Designing a minibinder against ferrous iron transport protein A

The target is ferrous iron transport protein A from Calditrichota.

Target sequence: METRKRLTELLPGDQAIISKIEFADGETVRLRDLGLNEGIPVRVVRYAPLGDPIEIKFRGFYLSMRKAIARHVLVAESEKAADEVTAL

Starting binder sequence: GEEEEEEEEARELIAFIREALRSGNLAEFFRAMQALLARNGIIFRPDPEVFKRMFSSMSPEELRELAEAAGISPDEVKRQFEDVMRALLAQ

Predicted structure:
Amino acid sequence: METRKRLTELLPGDQAIISKIEFADGETVRLRDLGLNEGIPVRVVRYAPLGDPIEIKFRGFYLSMRKAIARHVLVAESEKAADEVTAL
Amino acid sequence: GEEEEEEEEARELIAFIREALRSGNLAEFFRAMQALLARNGIIFRPDPEVFKRMFSSMSPEELRELAEAAGISPDEVKRQFEDVMRALLAQ
């Protein structure tokens, strides 16, 4: 049962929750300034025609980044699905 | 529940906007952030629909609070939001 994936393993339209970010400090600090942190839901919008970069959406922002950077973002899909199943 | 989560997201976005407004110009803040992130290979842009919804849902009290925290008048806050919205929708 997969509980974590790299952001780059998601398909356009997929939604997930950020579970961990493994960037070097400089990159992490800039993304954290946008509020991209553990627990934030994200959705993959598209991949550029050449397959890189990846574009995601969160909180009202579109963010496009190279796969080499995005692959360090870990996400969890099963946490969201379980929450939706138990919603009343 | 769901309404609380949507309000929490709106509150978090307002906090980010407050920081941007404190810098003196919302559009300039976004441009500077875009330039800084681009140096790290990250392209960032706001969703005009979310910003429009956030602004239209803001109560007069919330607008005044935001203006006070940013050190500008409520009219200036409205003008800056309108400027950003105009730029985003013209794209």

All structures and binding effects described here are computed predictions, not measurements.

Q: Binder P46, in the strand, rests against target F61. How does P46H fare?

A: It ranks far worse than the starting design, and no reliable pose emerges. Proline's compact, rigid ring may suit this spot beside F61 better than a larger, polar one.

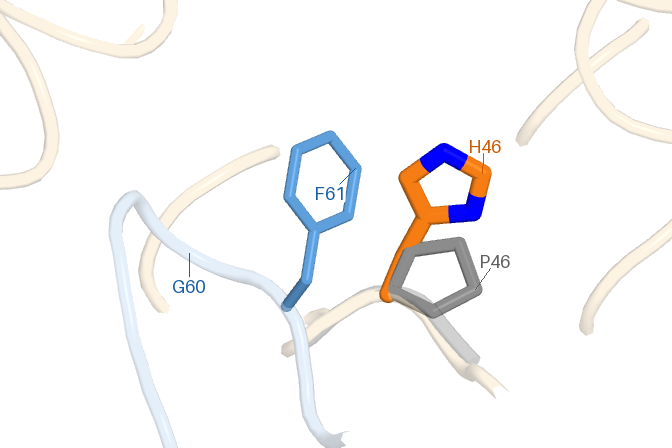
P46H near target G60 and F61, with the old side chain gray, the new one orange and target residues blue. The close-ups each come from a single predicted structure, whose polar contacts are dashed; only those that persist from model to model count as bonds in the text.

Q: In the binder's strand, I43 makes a backbone hydrogen bond with target S64, and F44 touches target L34, F61 and L63. What does I43L/F44Y do?

A: The pair is predicted to impair binding, and the pose is uncertain. Burying tyrosine's hydroxyl among nonpolar residues may be costly, though the two mutations cannot be judged separately.

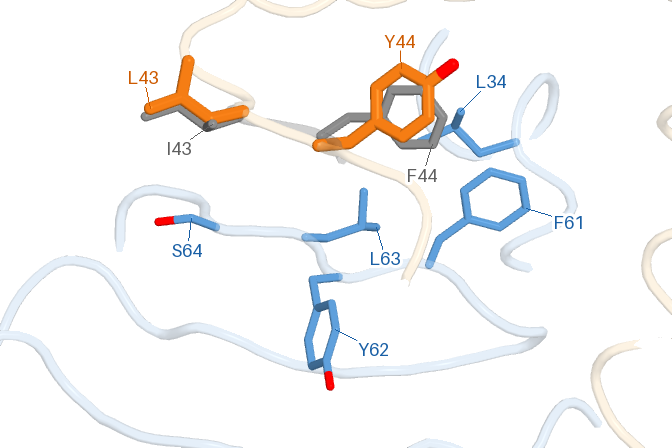
I43L/F44Y with target L34, F61, Y62, L63 and S64.

Q: What if F44M replaces that same ring against target L34, F61 and L63?

A: The candidate ranks better and becomes the running best. M44 keeps F61 and L63 but loses L34, while binder E8 gains a salt bridge to target R59. Flexible methionine may fit this hydrophobic patch more easily.

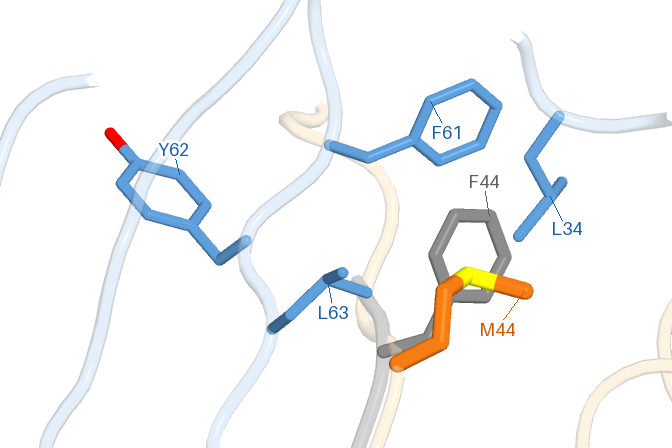
F44M among target L34, F61, Y62 and L63.

Q: On the binder's first helix, E9 touches target R59, and F16 lies against target D33, L34 and F61. What comes of E9D/F16D?

A: Predicted binding is far worse than for the running best. Neither aspartate holds a steady contact, and binder L13 loses target F61. A charge is probably a poor substitute for a ring covering nonpolar surface, but either mutation could contribute.

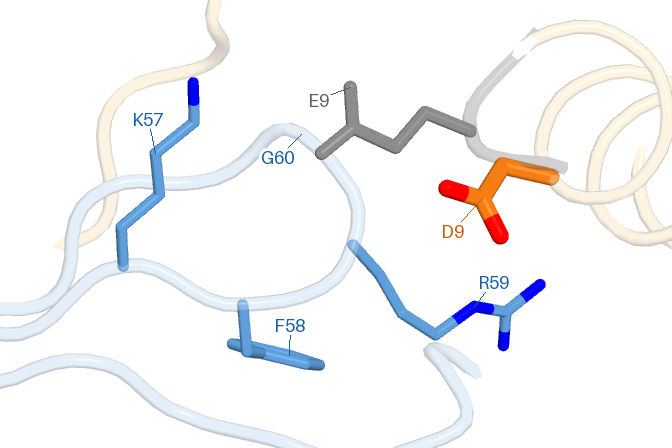
E9D, from the pair, beside target K57, F58, R59 and G60.

Q: How does E9D do alone, shortening the side chain that touches target R59?

A: It ranks about the same, so the running best stands. D9 still reaches R59, although binder E8 loses its salt bridge there. This points to F16D as the main liability in the previous pair.

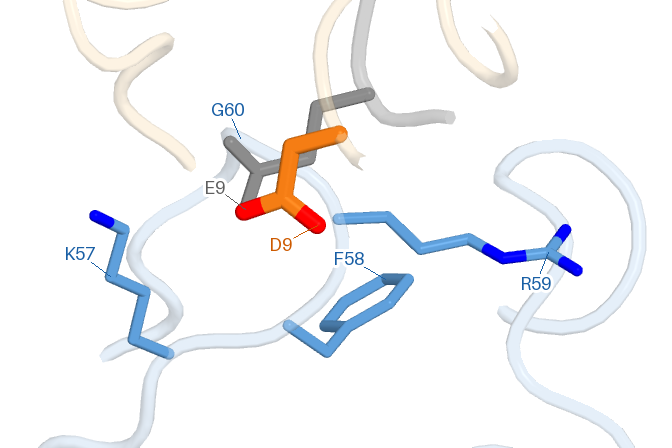
E9D alone beside target K57, F58, R59 and G60.

Q: F16A removes the binder ring lying against target D33, L34 and F61. What follows?

A: The mutation is predicted to impair binding severely, and the binder cannot be placed with confidence. Since alanine adds no charge, the ring's hydrophobic bulk itself seems to matter.

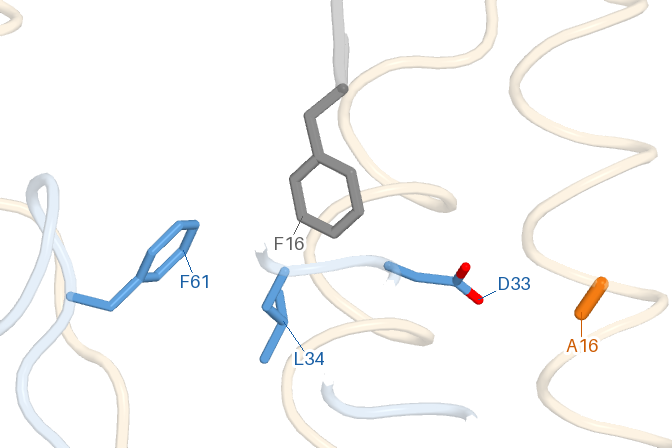
F16A overlaid on the earlier design's pose, with target D33, L34 and F61.

Q: What happens when P46W swaps the binder proline touching target F61 for tryptophan?

A: The candidate ranks worse. W46 still meets F61, but binder D47 and V50 no longer nestle against target G60. As with histidine, a larger residue without proline's backbone constraint may disturb the local fit.

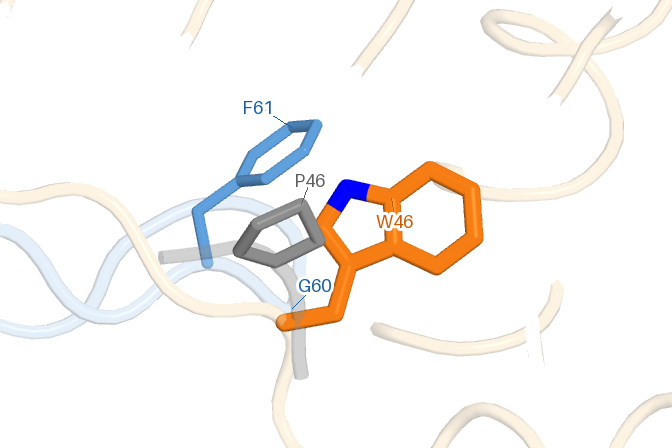
P46W next to target G60 and F61.

Q: Binder R45 pairs its backbone with target Y62, and neighbouring P46 touches target F61. How does R45L/P46K compare?

A: It is predicted to bind far worse and has no dependable pose. Losing proline is a plausible cause, given the earlier mutations there, but R45L may add to the cost.

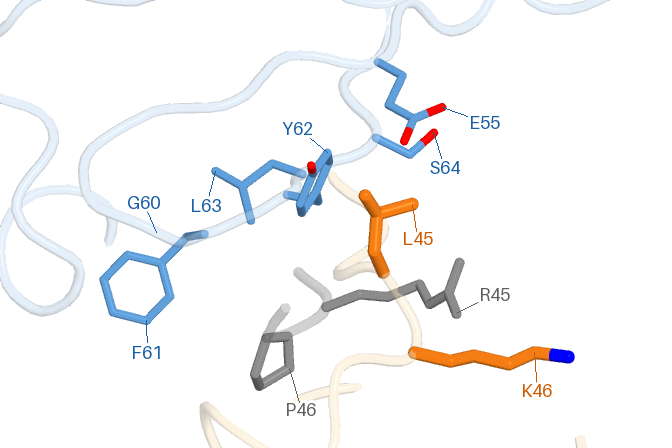
R45L/P46K with target E55 and G60 through S64.

Q: Binder F30, in the second helix, only grazes target F61, while binder I43 shares a backbone hydrogen bond with target S64. What is the effect of F30R/I43N?

A: This pair ranks far worse, with no trustworthy pose to inspect. Trading hydrophobic residues for polar ones might unsettle the binder's own core or strand.

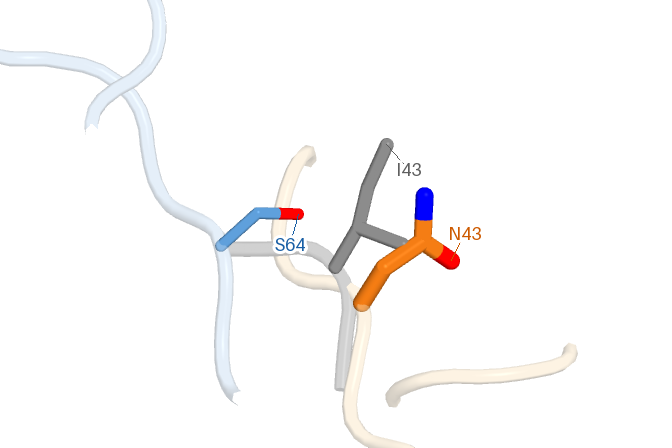
I43N opposite target S64.

Q: Binder loop residue D47 touches target K57, G60 and Y62, forming a salt bridge to K57 and a backbone hydrogen bond to G60. What does D47H change?

A: Predicted binding is essentially unchanged, and the mutation is not kept. H47 loses the salt bridge but retains the backbone bond and adds a hydrogen bond to Y62. Binder E9 now pairs with K57, which may compensate.

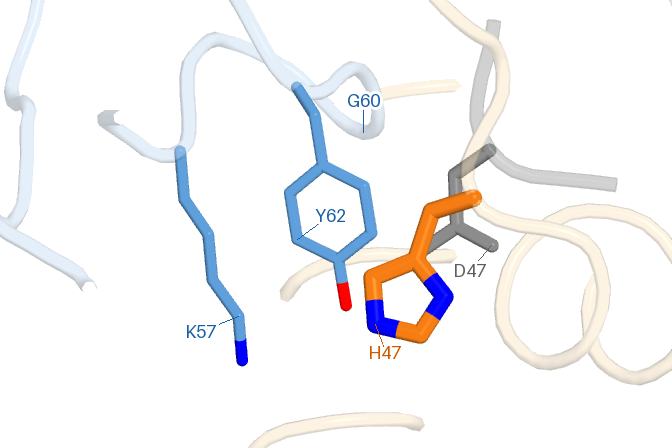
D47H with target K57, G60 and Y62.

Q: Binder L13, in the first helix, leans on target F61. How does L13K fare?

A: It ranks worse. K13 finds no lasting contact, and binder E8 and E9 both let go of target R59. A charged lysine probably fits poorly into the nonpolar packing around F61.

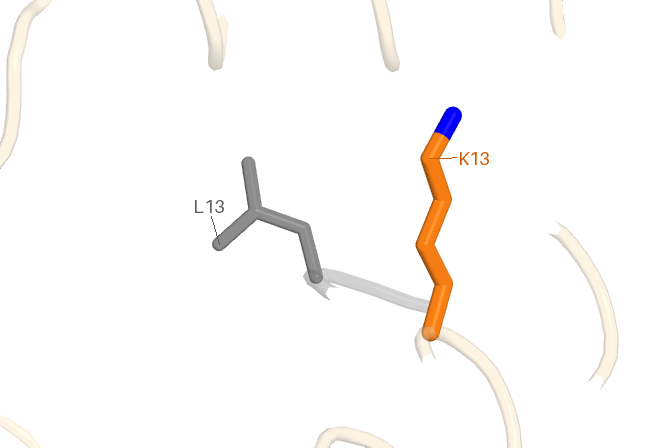
L13K with the old binder overlaid on the new pose and no target residue near enough to draw.

Q: E9V puts valine where the binder's glutamate touches target R59. What results?

A: The candidate is predicted to bind worse. V9 still touches R59, and binder E8 loses its salt bridge, but both also happen with E9D, so these contacts do not explain the result. An acid may be preferable near this basic surface.

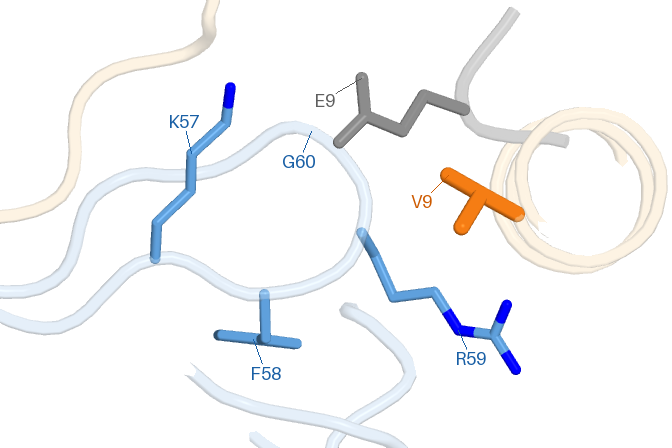
E9V beside target K57, F58, R59 and G60.

Q: Binder E5, in the first helix, has no stable target contact, and M33, in the second, touches target L34. What does E5R/M33L do?

A: It ranks far better, and both mutations join F44M in the running best. L33 stays on L34, and R5 lies against target R43 despite their like charges. Binder E9 leaves target R59 for salt bridges with target R43 and K57, while binder F16 gains target F58. A better seated first helix may explain the gain, though neither mutation can take sole credit.

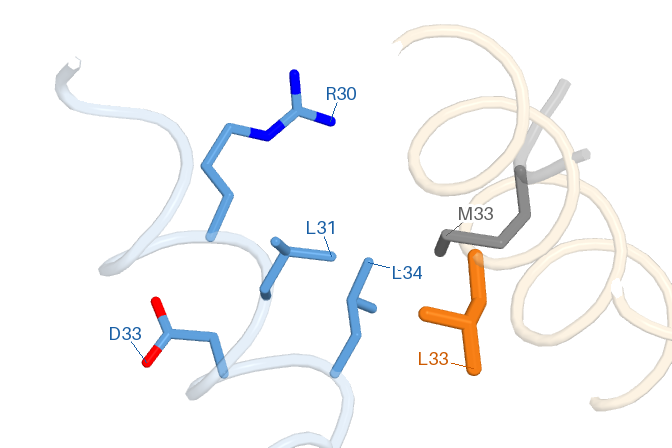
M33L near target R30, L31, D33 and L34.

Q: With binder L33 now resting on target L34, what does L33S bring?

A: It is predicted to impair binding. S33 still touches L34, but binder E9 loses target R43, and binder F16 loses target F58 and R59. Small, polar serine likely supports the packing less well than leucine.

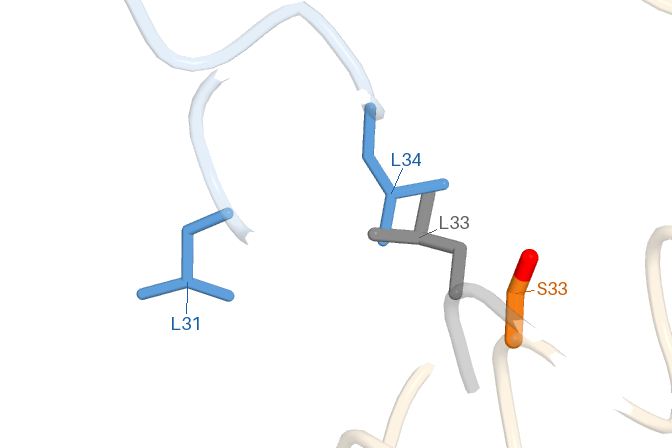
L33S near target L31 and L34.

Q: Binder F29, in the second helix, also meets target L34. How does F29P compare?

A: It ranks far worse. P29 has no consistent target contact, and binder R5 and E9 both lose target R43. Proline removes the aromatic surface and, lacking a backbone NH, probably disrupts the helix too.

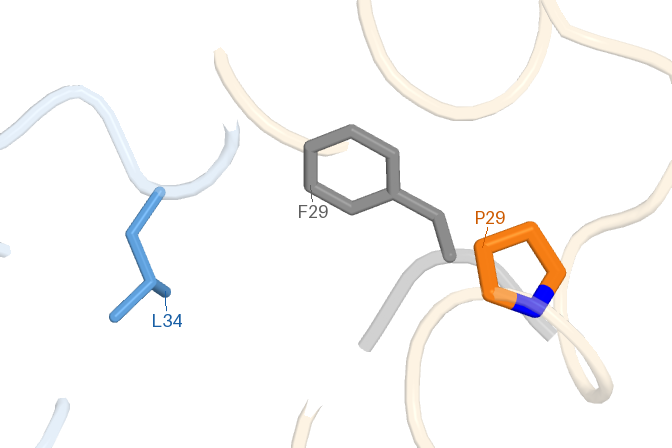
F29P beside target L34.

Q: Binder F16 now touches target G35, F58, R59 and F61, while binder R39 sits near the similarly charged target R30. What comes of F16R/R39Q?

A: Predicted binding is far worse, and no convincing pose appears. Any relief of repulsion is probably outweighed by losing F16, in line with the earlier mutations at that position.

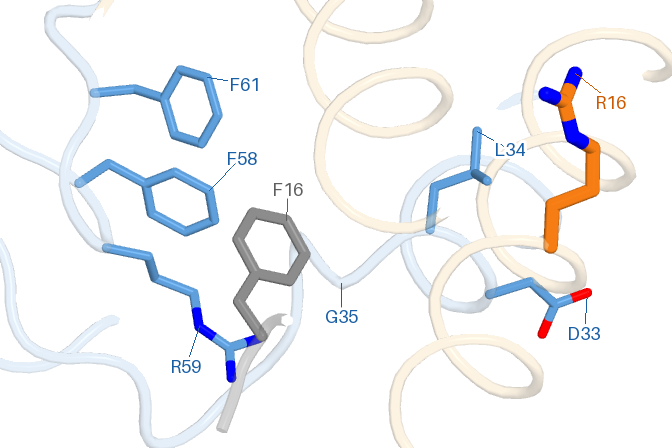
F16R overlaid on the earlier design's pose, with target D33, L34, G35, F58, R59 and F61.

Q: F16A/I43T changes that same ring and the binder strand residue whose backbone pairs with target S64. What is the outcome?

A: The candidate ranks far worse, and its placement is unresolved. F16A alone was already very costly, so this says little about threonine.

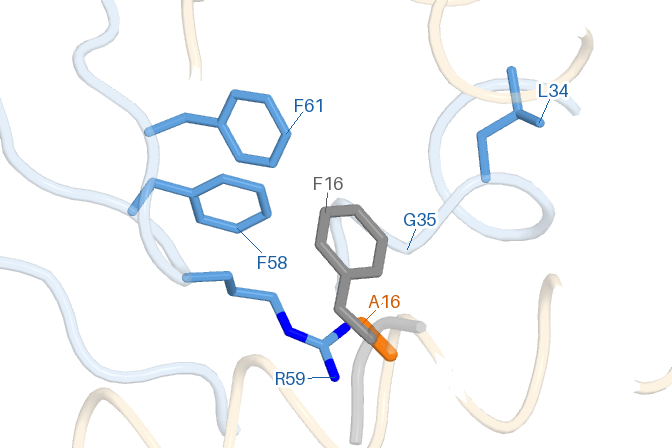
F16A overlaid on the earlier design's pose, with target L34, G35, F58, R59 and F61.

Q: Binder L36, in the second helix, touches target E27, R30 and L31. Binder R45 forms a salt bridge with target E55 and meets target Y62 through packing and a backbone hydrogen bond. How does L36Y/R45F fare?

A: It is predicted to bind worse, and the pose shifts. Y36 touches target V29 instead, while F45 keeps Y62 but loses E55. Tyrosine's bulk, the missing charge or both may be responsible.

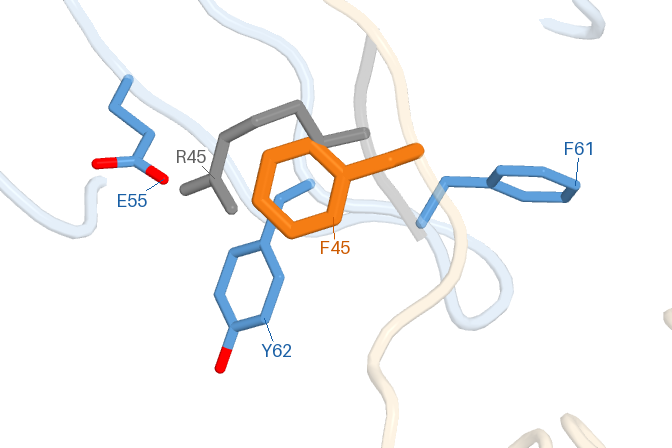
R45F with target E55, F61 and Y62.

Q: Binder N40, in the second helix, makes a hydrogen bond to target E27. What does N40L do?

A: It ranks better and becomes the running best. L40 gives up the hydrogen bond and settles against target F23, E27 and L31. Covering this largely nonpolar patch appears to be worth more than the polar link.

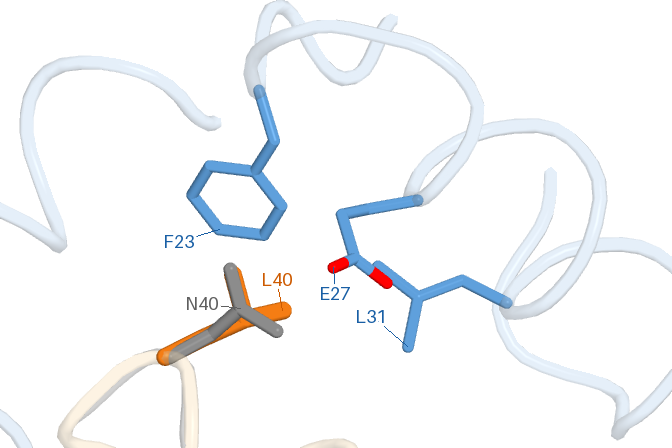
N40L with target F23, E27 and L31.

The best design overall carries E5R/M33L/N40L/F44M and ranks far better than the start.

Final binder sequence: GEEEREEEEARELIAFIREALRSGNLAEFFRALQALLARLGIIMRPDPEVFKRMFSSMSPEELRELAEAAGISPDEVKRQFEDVMRALLAQ

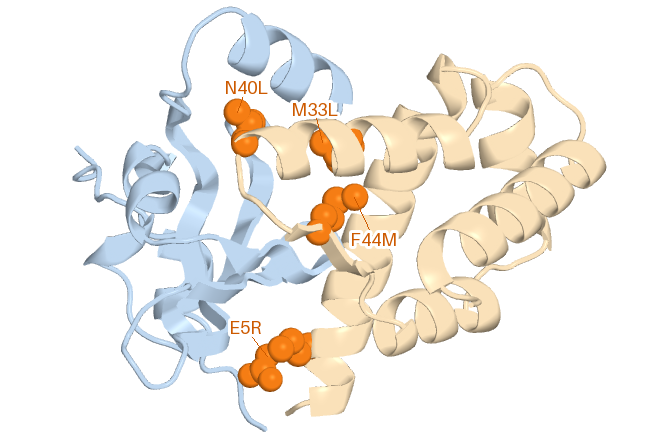
The final complex, with the target pale blue, the binder pale orange and side chains that differ from the start as orange spheres.

For this target, the predictions favor backbone pairing surrounded by hydrophobic packing. Binder positions 43, 45 and 47 make backbone hydrogen bonds with target S64, Y62 and G60. Target F61 is a hub, met by binder F16, M44, P46 and other nonpolar residues. Among the side chains tried, the preferences are phenylalanine at 16, flexible methionine at 44 and proline at 46.

On the binder's second helix, the predictions favor F29 and a hydrophobic residue at 33 against target L34, with leucines at 36 and 40 around target L31. Binder I42, never varied, covers target F23, L63, M65 and I69. Among the charged positions, an acid at binder 9 suits target R43 and K57, and binder R45 complements target E55, while position 47 accepts aspartate or histidine.

The predictions argue against shrinking or charging binder F16, placing lysine at 13 or serine at 33, putting proline into the second helix at 29, and replacing P46 with a bulky residue.